# Tuning a nanobody against a Dabb family protein

A tryptophan in a loop marks one end of a mostly helical binding site on our target, a Dabb family protein from Bacteroidota. The binder is a 116-residue nanobody. Every structure and binding effect described here is predicted by computer, and none is measured at the bench.

Target sequence: MSIDLSKDGSSFVHHVFFYLKNPDNASAAEQLIDGLKKLTQVPTIQYYHIGLPAPTDRDVILGDYSISWLCLFKNLEEEEIYQSHPIHLKFIEECAHLWEKVEVFDSI

Starting nanobody: EVQLVESGGGLVQPGRSLTLSCAASGFSVSSYVMGWYRQAPGKQRELVAAIYSGAINYADSVKGRFTISRDNAKNSIYLQMNSLRPEDTALYYCAAYDPRLLEFYWGQGTQVTVSS

A model of the two together, with the target as the first chain:
Amino acid sequence: MSIDLSKDGSSFVHHVFFYLKNPDNASAAEQLIDGLKKLTQVPTIQYYHIGLPAPTDRDVILGDYSISWLCLFKNLEEEEIYQSHPIHLKFIEECAHLWEKVEVFDSI
Amino acid sequence: EVQLVESGGGLVQPGRSLTLSCAASGFSVSSYVMGWYRQAPGKQRELVAAIYSGAINYADSVKGRFTISRDNAKNSIYLQMNSLRPEDTALYYCAAYDPRLLEFYWGQGTQVTVSS
Repeated sequence: MSIDLSKDGSSFVHHVFFYLKNPDNASAAEQLIDGLKKLTQVPTIQYYHIGLPAPTDRDVILGDYSISWLCLFKNLEEEEIYQSHPIHLKFIEECAHLWEKVEVFDSI
Repeated sequence: EVQLVESGGGLVQPGRSLTLSCAASGFSVSSYVMGWYRQAPGKQRELVAAIYSGAINYADSVKGRFTISRDNAKNSIYLQMNSLRPEDTALYYCAAYDPRLLEFYWGQGTQVTVSS
């Protein structure tokens, strides 16, 4: 049995893990979260989640990231619109100085 | 080495048209988010248009007047600017955003001045 968890048929998951240069600096984390809140306005985003590492403790858990950004898109084309959207490009311009790296997992 | 070279700027009268060109080297324009930005004196730089794969985005202020295009064989992008207005006066930059590294690269800019 195949289960599609998307309520509206969305099938492209874009999941980004941000690693801040200064992860203990509350101001840096707040700036990134504020930037992500603006980013939610990109119209192709079907669902989003902005998260912090959960308080879980198993060896397989990768919990050393600072902030998690999860998006659901209808398909690859709509994720490509997101990537080139003025709101997204402005987010990168304003916030990229905050992180030392990101890890991105795209799935369908 | 990523390089972006803009051309085609100039002085034009309101209502006229102008085409900007950007030649890219060191990467394929088909692999990056390519865009045109502009910056007027005393203002923040703003996105005018962007193209990535099959997607195109425009700033609201230029929709219906400006057209971005890409020529993969010439590794170039263009901005066709129609019905130009004095408020379009700015230094226009070609930009490339690498979505794998989340890095921007910028050209030197080409001046567009719309004045009677």

Numbering runs sequentially along each chain and follows no antibody scheme. That tryptophan, Trp99, forms a largely hydrophobic patch with the target's Leu89, Ile92 and Val102. The nanobody's third binding loop, CDR3, covers this patch, while CDR2 meets the target from Glu80 to Pro86 and CDR1 touches down between them. Each trial alters the parent sequence, meaning the best design so far.

Trial 1. What do S53G and L102K do together? Result: They are predicted to weaken binding greatly. In the parent, Ser53 hydrogen-bonds to the target's Glu80, and Leu102 rests against the target's Ile92, Trp99 and Val102. The variant has no reliable bound structure. A charge in that hydrophobic patch is a plausible cause, but the glycine may contribute too.

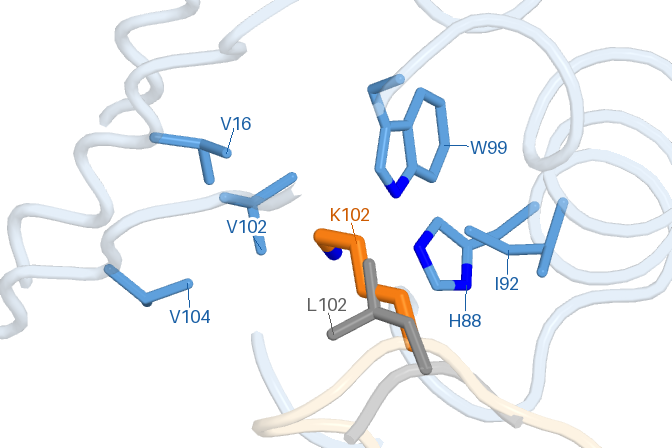
L102K near target Ile92, Trp99 and Val102, with the old side chain in gray, the new one in orange and target residues in blue. Here and below, any dashes link polar atoms that lie close in one sampled model; the description keeps to bonds found in a majority of the models.

Trial 2. How does N57V fare alongside L102F? Result: Binding is predicted to weaken sharply. Valine cannot reproduce the side-chain hydrogen bonds from Asn57 in CDR2 to the target's Ile81 and Ser84, and phenylalanine may crowd the patch around Trp99. With the complex too uncertain to inspect, both explanations remain guesses.

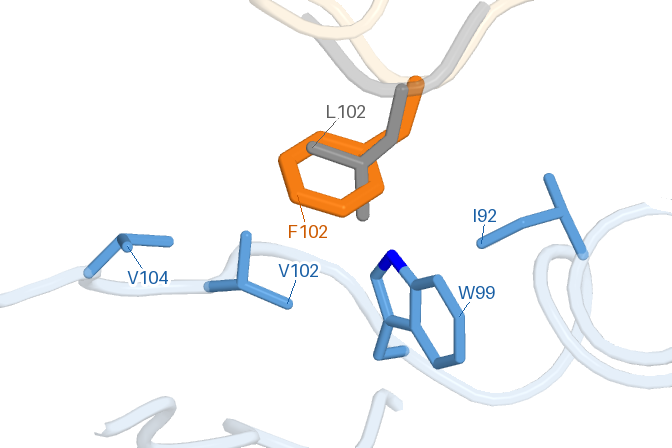
L102F beside target Ile92, Trp99, Val102 and Val104.

Trial 3. What happens with V33P in CDR1? Result: This substitution alone is predicted to weaken binding severely. Val33 lies against the target's Ser84 and Leu89, and the proline variant cannot be placed with confidence. Proline restricts the backbone and removes an amide hydrogen, so it may distort the loop.

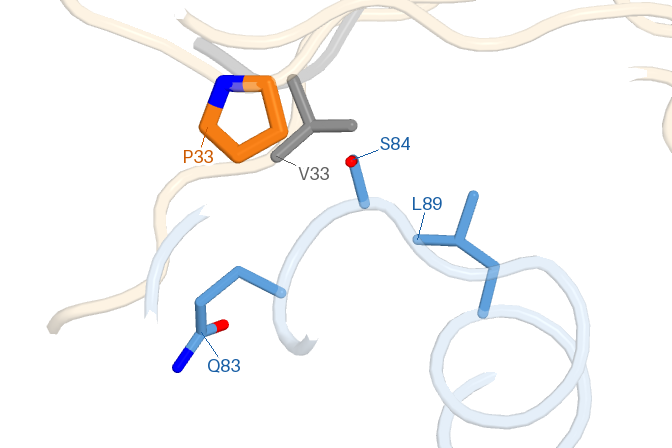
V33P with target Gln83, Ser84 and Leu89.

Trial 4. What about V33F combined with S53I? Result: The pair is predicted to weaken binding by a wide margin, leaving no dependable picture of the interface. Phenylalanine may be too large for valine's place by the target's Leu89, while isoleucine lacks serine's hydroxyl for bonding to Glu80. Either could be responsible.

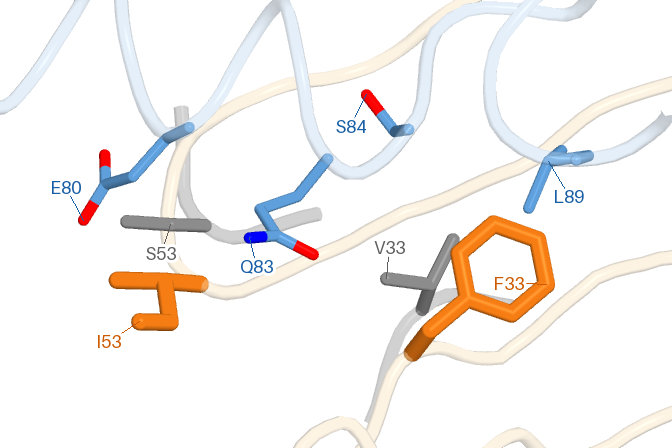
V33F and S53I near target Glu80, Gln83, Ser84 and Leu89.

Trial 5. How does CDR2 respond to N57Q and Y58W? Result: Predicted binding weakens greatly. Glutamine keeps the amide of Asn57 but extends its reach, which could misalign the hydrogen bonds around the target's Ser84. The binder's Tyr58 has no consistent target contact to lose, and the variant's placement is too doubtful to show what tryptophan does.

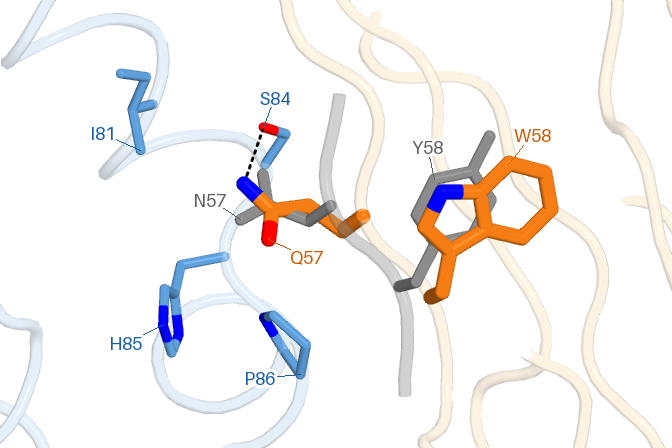
N57Q and Y58W alongside target Ile81, Ser84, His85 and Pro86.

Trial 6. What follows from G54K and N57Y? Result: They are predicted to strengthen binding, and both enter the parent sequence. Tyr57 gives up asparagine's hydrogen bonds but stays against the target's Pro86, while Lys54, like the glycine before it, only grazes Glu80. Aromatic rings often stack well on proline, which could explain the gain, although this trial cannot divide the credit.

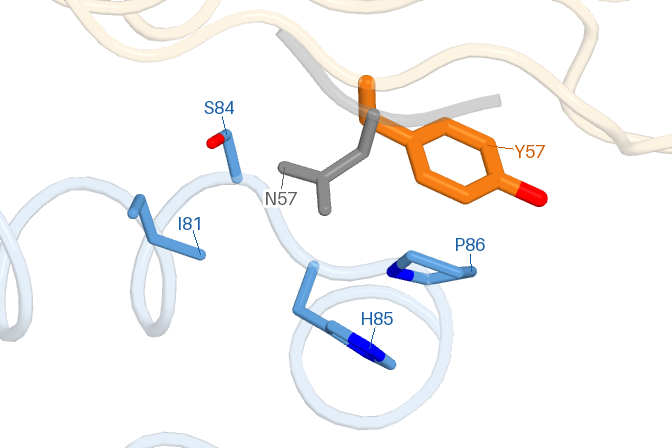
N57Y with target Ile81, Ser84, His85 and Pro86.

Trial 7. What does A55V do in CDR2? Result: It is predicted to weaken binding. In this parent, Ala55 touches the target's Ile81, whereas valine reaches Glu80 as well. Extra contact need not be favorable: a branched, nonpolar side chain may crowd the helix or shield the glutamate from water.

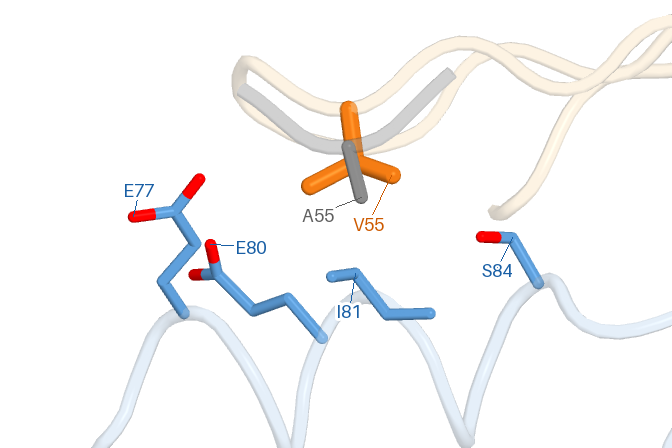
A55V near target Glu77, Glu80, Ile81 and Ser84.

Trial 8. How does Y97W play out in CDR3? Result: The exchange is predicted to weaken binding substantially. Tyr97 lies across the target's His88, Leu89 and Ile92, but tryptophan retains only Ile92. The binder's Leu102 also loses its own contact with Ile92, suggesting that the larger ring disturbs neighboring packing.

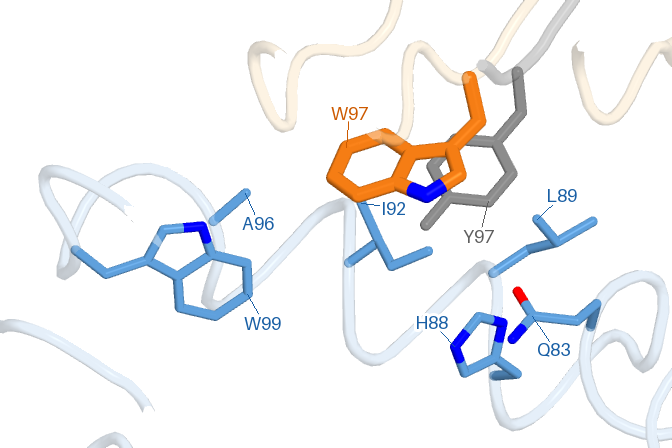
Y97W among target residues including His88, Leu89, Ile92 and Trp99.

Trial 9. What is the effect of Y52K with L102D? Result: Binding is predicted to weaken drastically, and no trustworthy complex emerges. Y52K removes a CDR2 ring that leans on the target's Glu80 and Gln83. L102D offers a short, charged side chain to the hydrophobic patch, where shedding its water would probably be costly.

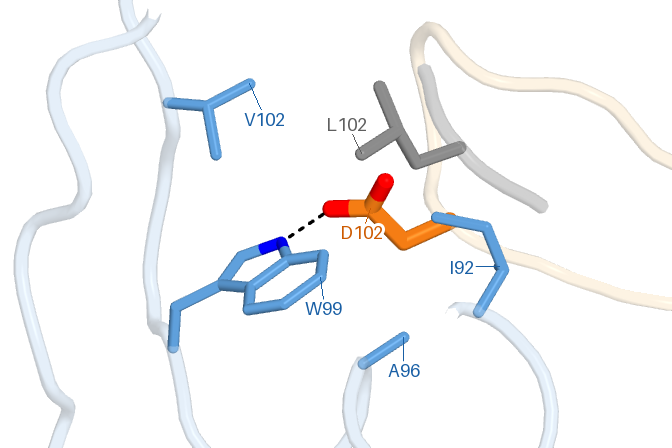
L102D beside target Ile92, Ala96, Trp99 and Val102.

Trial 10. Where does S53N lead? Result: Predicted binding is essentially unchanged, so the parent keeps serine. Asparagine also touches and hydrogen-bonds to the target's Glu80, apparently filling the same role. Elsewhere, the binder's Val33 loses contact with the target's Leu89 without an evident net cost.

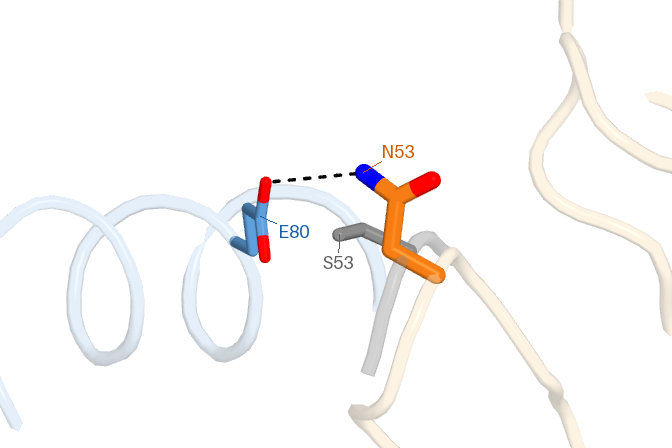
S53N next to target Glu80.

Trial 11. What happens with A55Y? Result: Tyrosine is predicted to weaken binding severely. Alanine's methyl group sits against the target's Ile81, and the variant has no credible bound arrangement. Together with the milder loss for valine, this suggests that space at position 55 is limited.

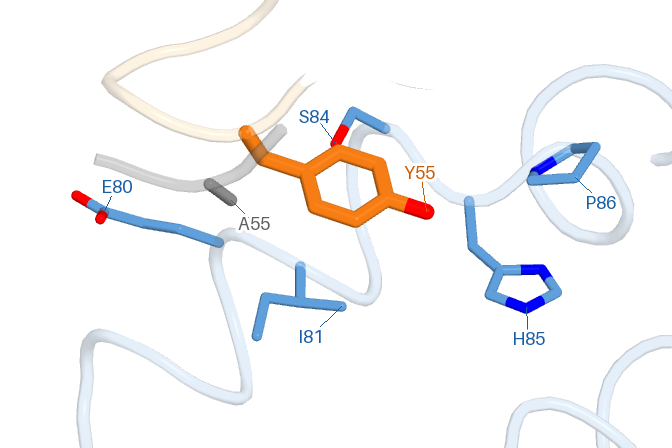
A55Y near target Glu80, Ile81, Ser84, His85 and Pro86.

Trial 12. How do Y57F and L102I compare with the parent? Result: Together they are predicted to weaken binding greatly. Phe57 still meets the target's Pro86, and Ile102 still meets its Ile92, Trp99 and Val102, so the contacts do not explain the loss. The missing hydroxyl, the shifted branch point or both may matter.

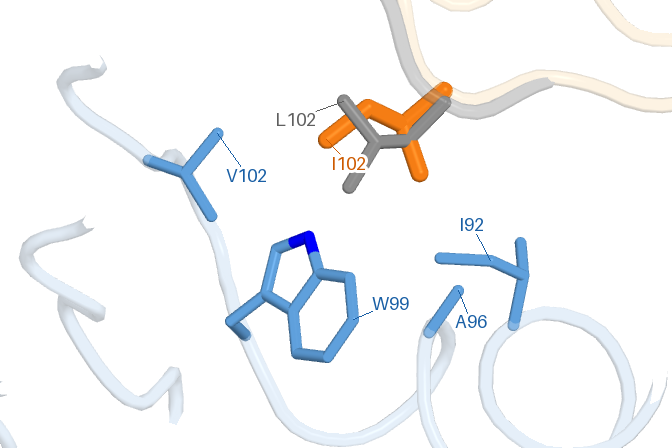
L102I with target Ile92, Ala96, Trp99 and Val102.

Trial 13. What does L102V do on its own? Result: Binding is predicted to weaken. Valine touches the same target residues as leucine: Ile92, Trp99 and Val102. Being shorter and branched closer to the backbone, it may fill the space between them less snugly.

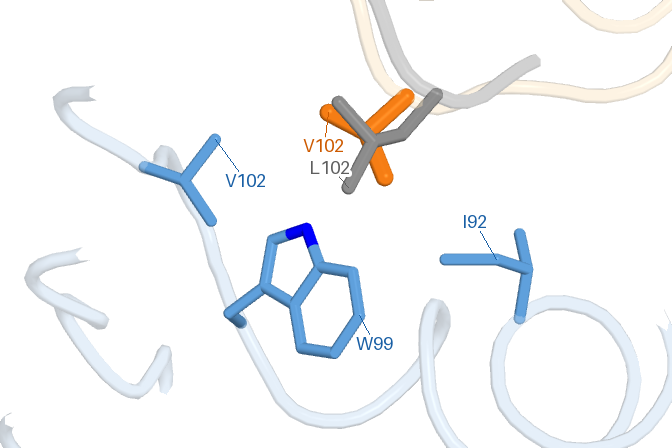
L102V beside target Ile92, Trp99 and Val102.

Trial 14. How does CDR3 respond to Y97D and F104Y? Result: These substitutions are predicted to weaken binding sharply. The parent's Tyr97 and Phe104 both cover the target's Leu89 and Ile92. Trading one ring for a charge and adding a hydroxyl to the other probably suits that oily surface poorly, though the new placement is too uncertain to interpret.

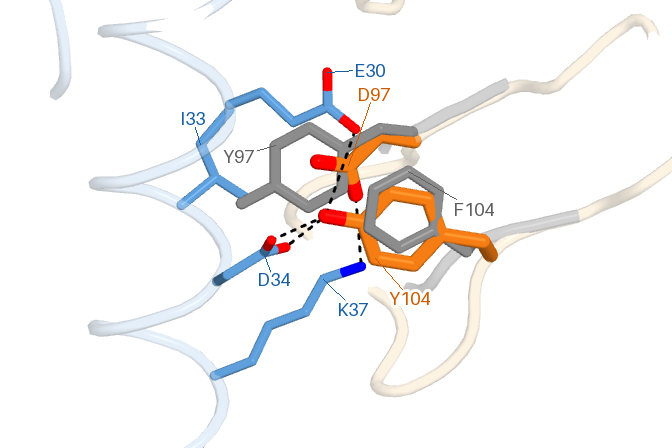
Y97D and F104Y, with the old binder overlaid on the new pose, near target Glu30, Ile33, Asp34 and Lys37.

Trial 15. What about S53H? Result: Histidine is predicted to strengthen binding and is carried forward. It rests against the target's Glu80 without the hydrogen bond that serine makes. Its polar ring may offer the glutamate a broader surface, enough to outweigh that bond.

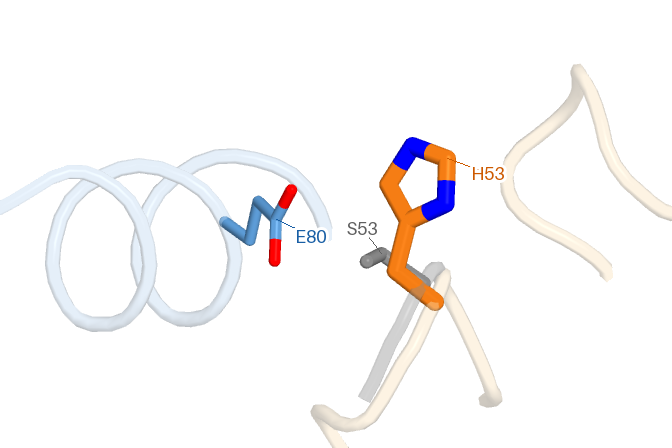
S53H next to target Glu80.

Trial 16. What is the effect of S31T in CDR1? Result: Binding is predicted to stay about level, and Ser31 remains. Neither serine nor threonine holds a lasting contact with the target, consistent with a mild change outside the interface.

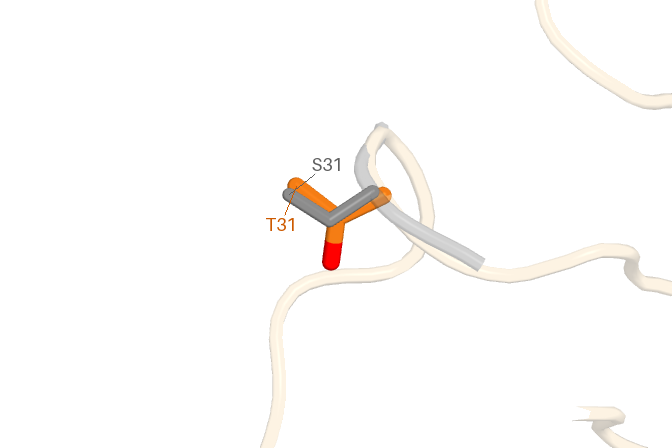
S31T, with no target residue close enough to draw.

Trial 17. How does A55V fare now that the parent carries His53? Result: It is again predicted to weaken binding. Valine adds the target's Glu80 to alanine's contact with Ile81, and His53 gains a hydrogen bond to Glu80. That bond apparently cannot offset the cost of the bulkier side chain.

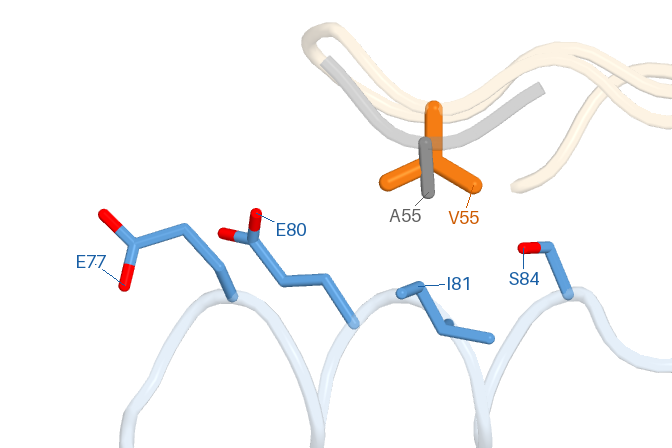
A55V with target Glu77, Glu80, Ile81 and Ser84.

Trial 18. What comes of pairing A55T with the reversion Y57N? Result: The combination is predicted to weaken binding. Thr55 still touches the target's Ile81, while Asn57 keeps the Pro86 contact and restores hydrogen bonds to Ser84. The binder's Tyr37 and Tyr52 gain contacts with target Glu93 and Ser84 respectively, and His53 hydrogen-bonds to Glu80, but framework Arg45 loses a salt bridge to Glu93. That loss, threonine's branching or the missing ring could each contribute.

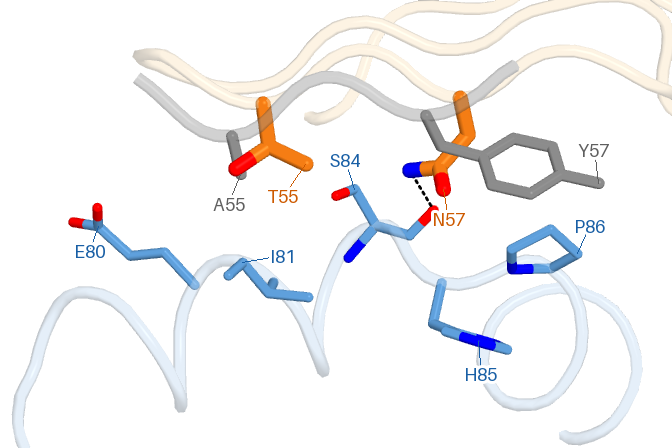
Y57N and A55T near target Glu80, Ile81, Ser84 and Pro86.

Trial 19. What does R100S do in CDR3? Result: It is predicted to strengthen binding and joins the parent sequence. Neither arginine nor serine engages the target consistently, so the contacts leave the gain unexplained. An indirect effect on loop shape or charge is possible.

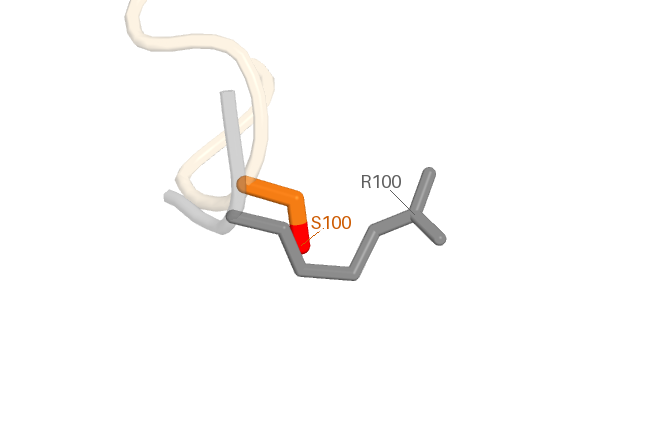
R100S, with no target residue near enough to show.

The best design overall carries S53H, G54K, N57Y and R100S. Its interface is modelled with confidence, and it is predicted to bind far more strongly than the starting nanobody.

Final sequence: EVQLVESGGGLVQPGRSLTLSCAASGFSVSSYVMGWYRQAPGKQRELVAAIYHKAIYYADSVKGRFTISRDNAKNSIYLQMNSLRPEDTALYYCAAYDPSLLEFYWGQGTQVTVSS

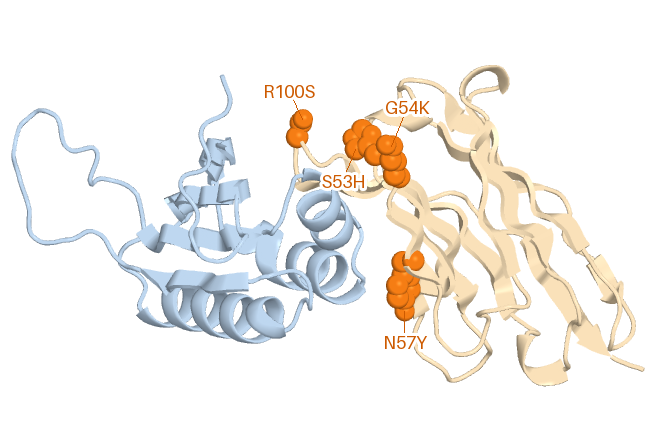
The final complex, with the target in pale blue, the binder in pale orange and side chains that differ from the start as orange spheres.

So what does this target want from a binder? Over its hydrophobic patch, the predictions favor keeping the nanobody's Tyr97, Leu102 and Phe104. Shape appears to count alongside hydrophobicity, since tyrosine beats tryptophan at 97 and leucine beats valine at 102. The case for Phe104, as for Tyr52 in CDR2, rests mainly on contacts, because neither is changed alone.

Along the target's Glu80 to Leu89, the predictions favor a binder with a compact valine at 33, histidine at 53 and a small alanine at 55. They also favor Tyr57, introduced together with Lys54, which joins framework Leu47 against the target's Pro86. Away from direct contact, serine is preferred to arginine at binder position 100.

The predictions argue against proline at 33, added bulk at 55 and, more tentatively because those changes come in pairs, charges at 97 or 102. Extra hydrogen bonds are a poor guide on this surface, where the fit of each side chain seems to matter more.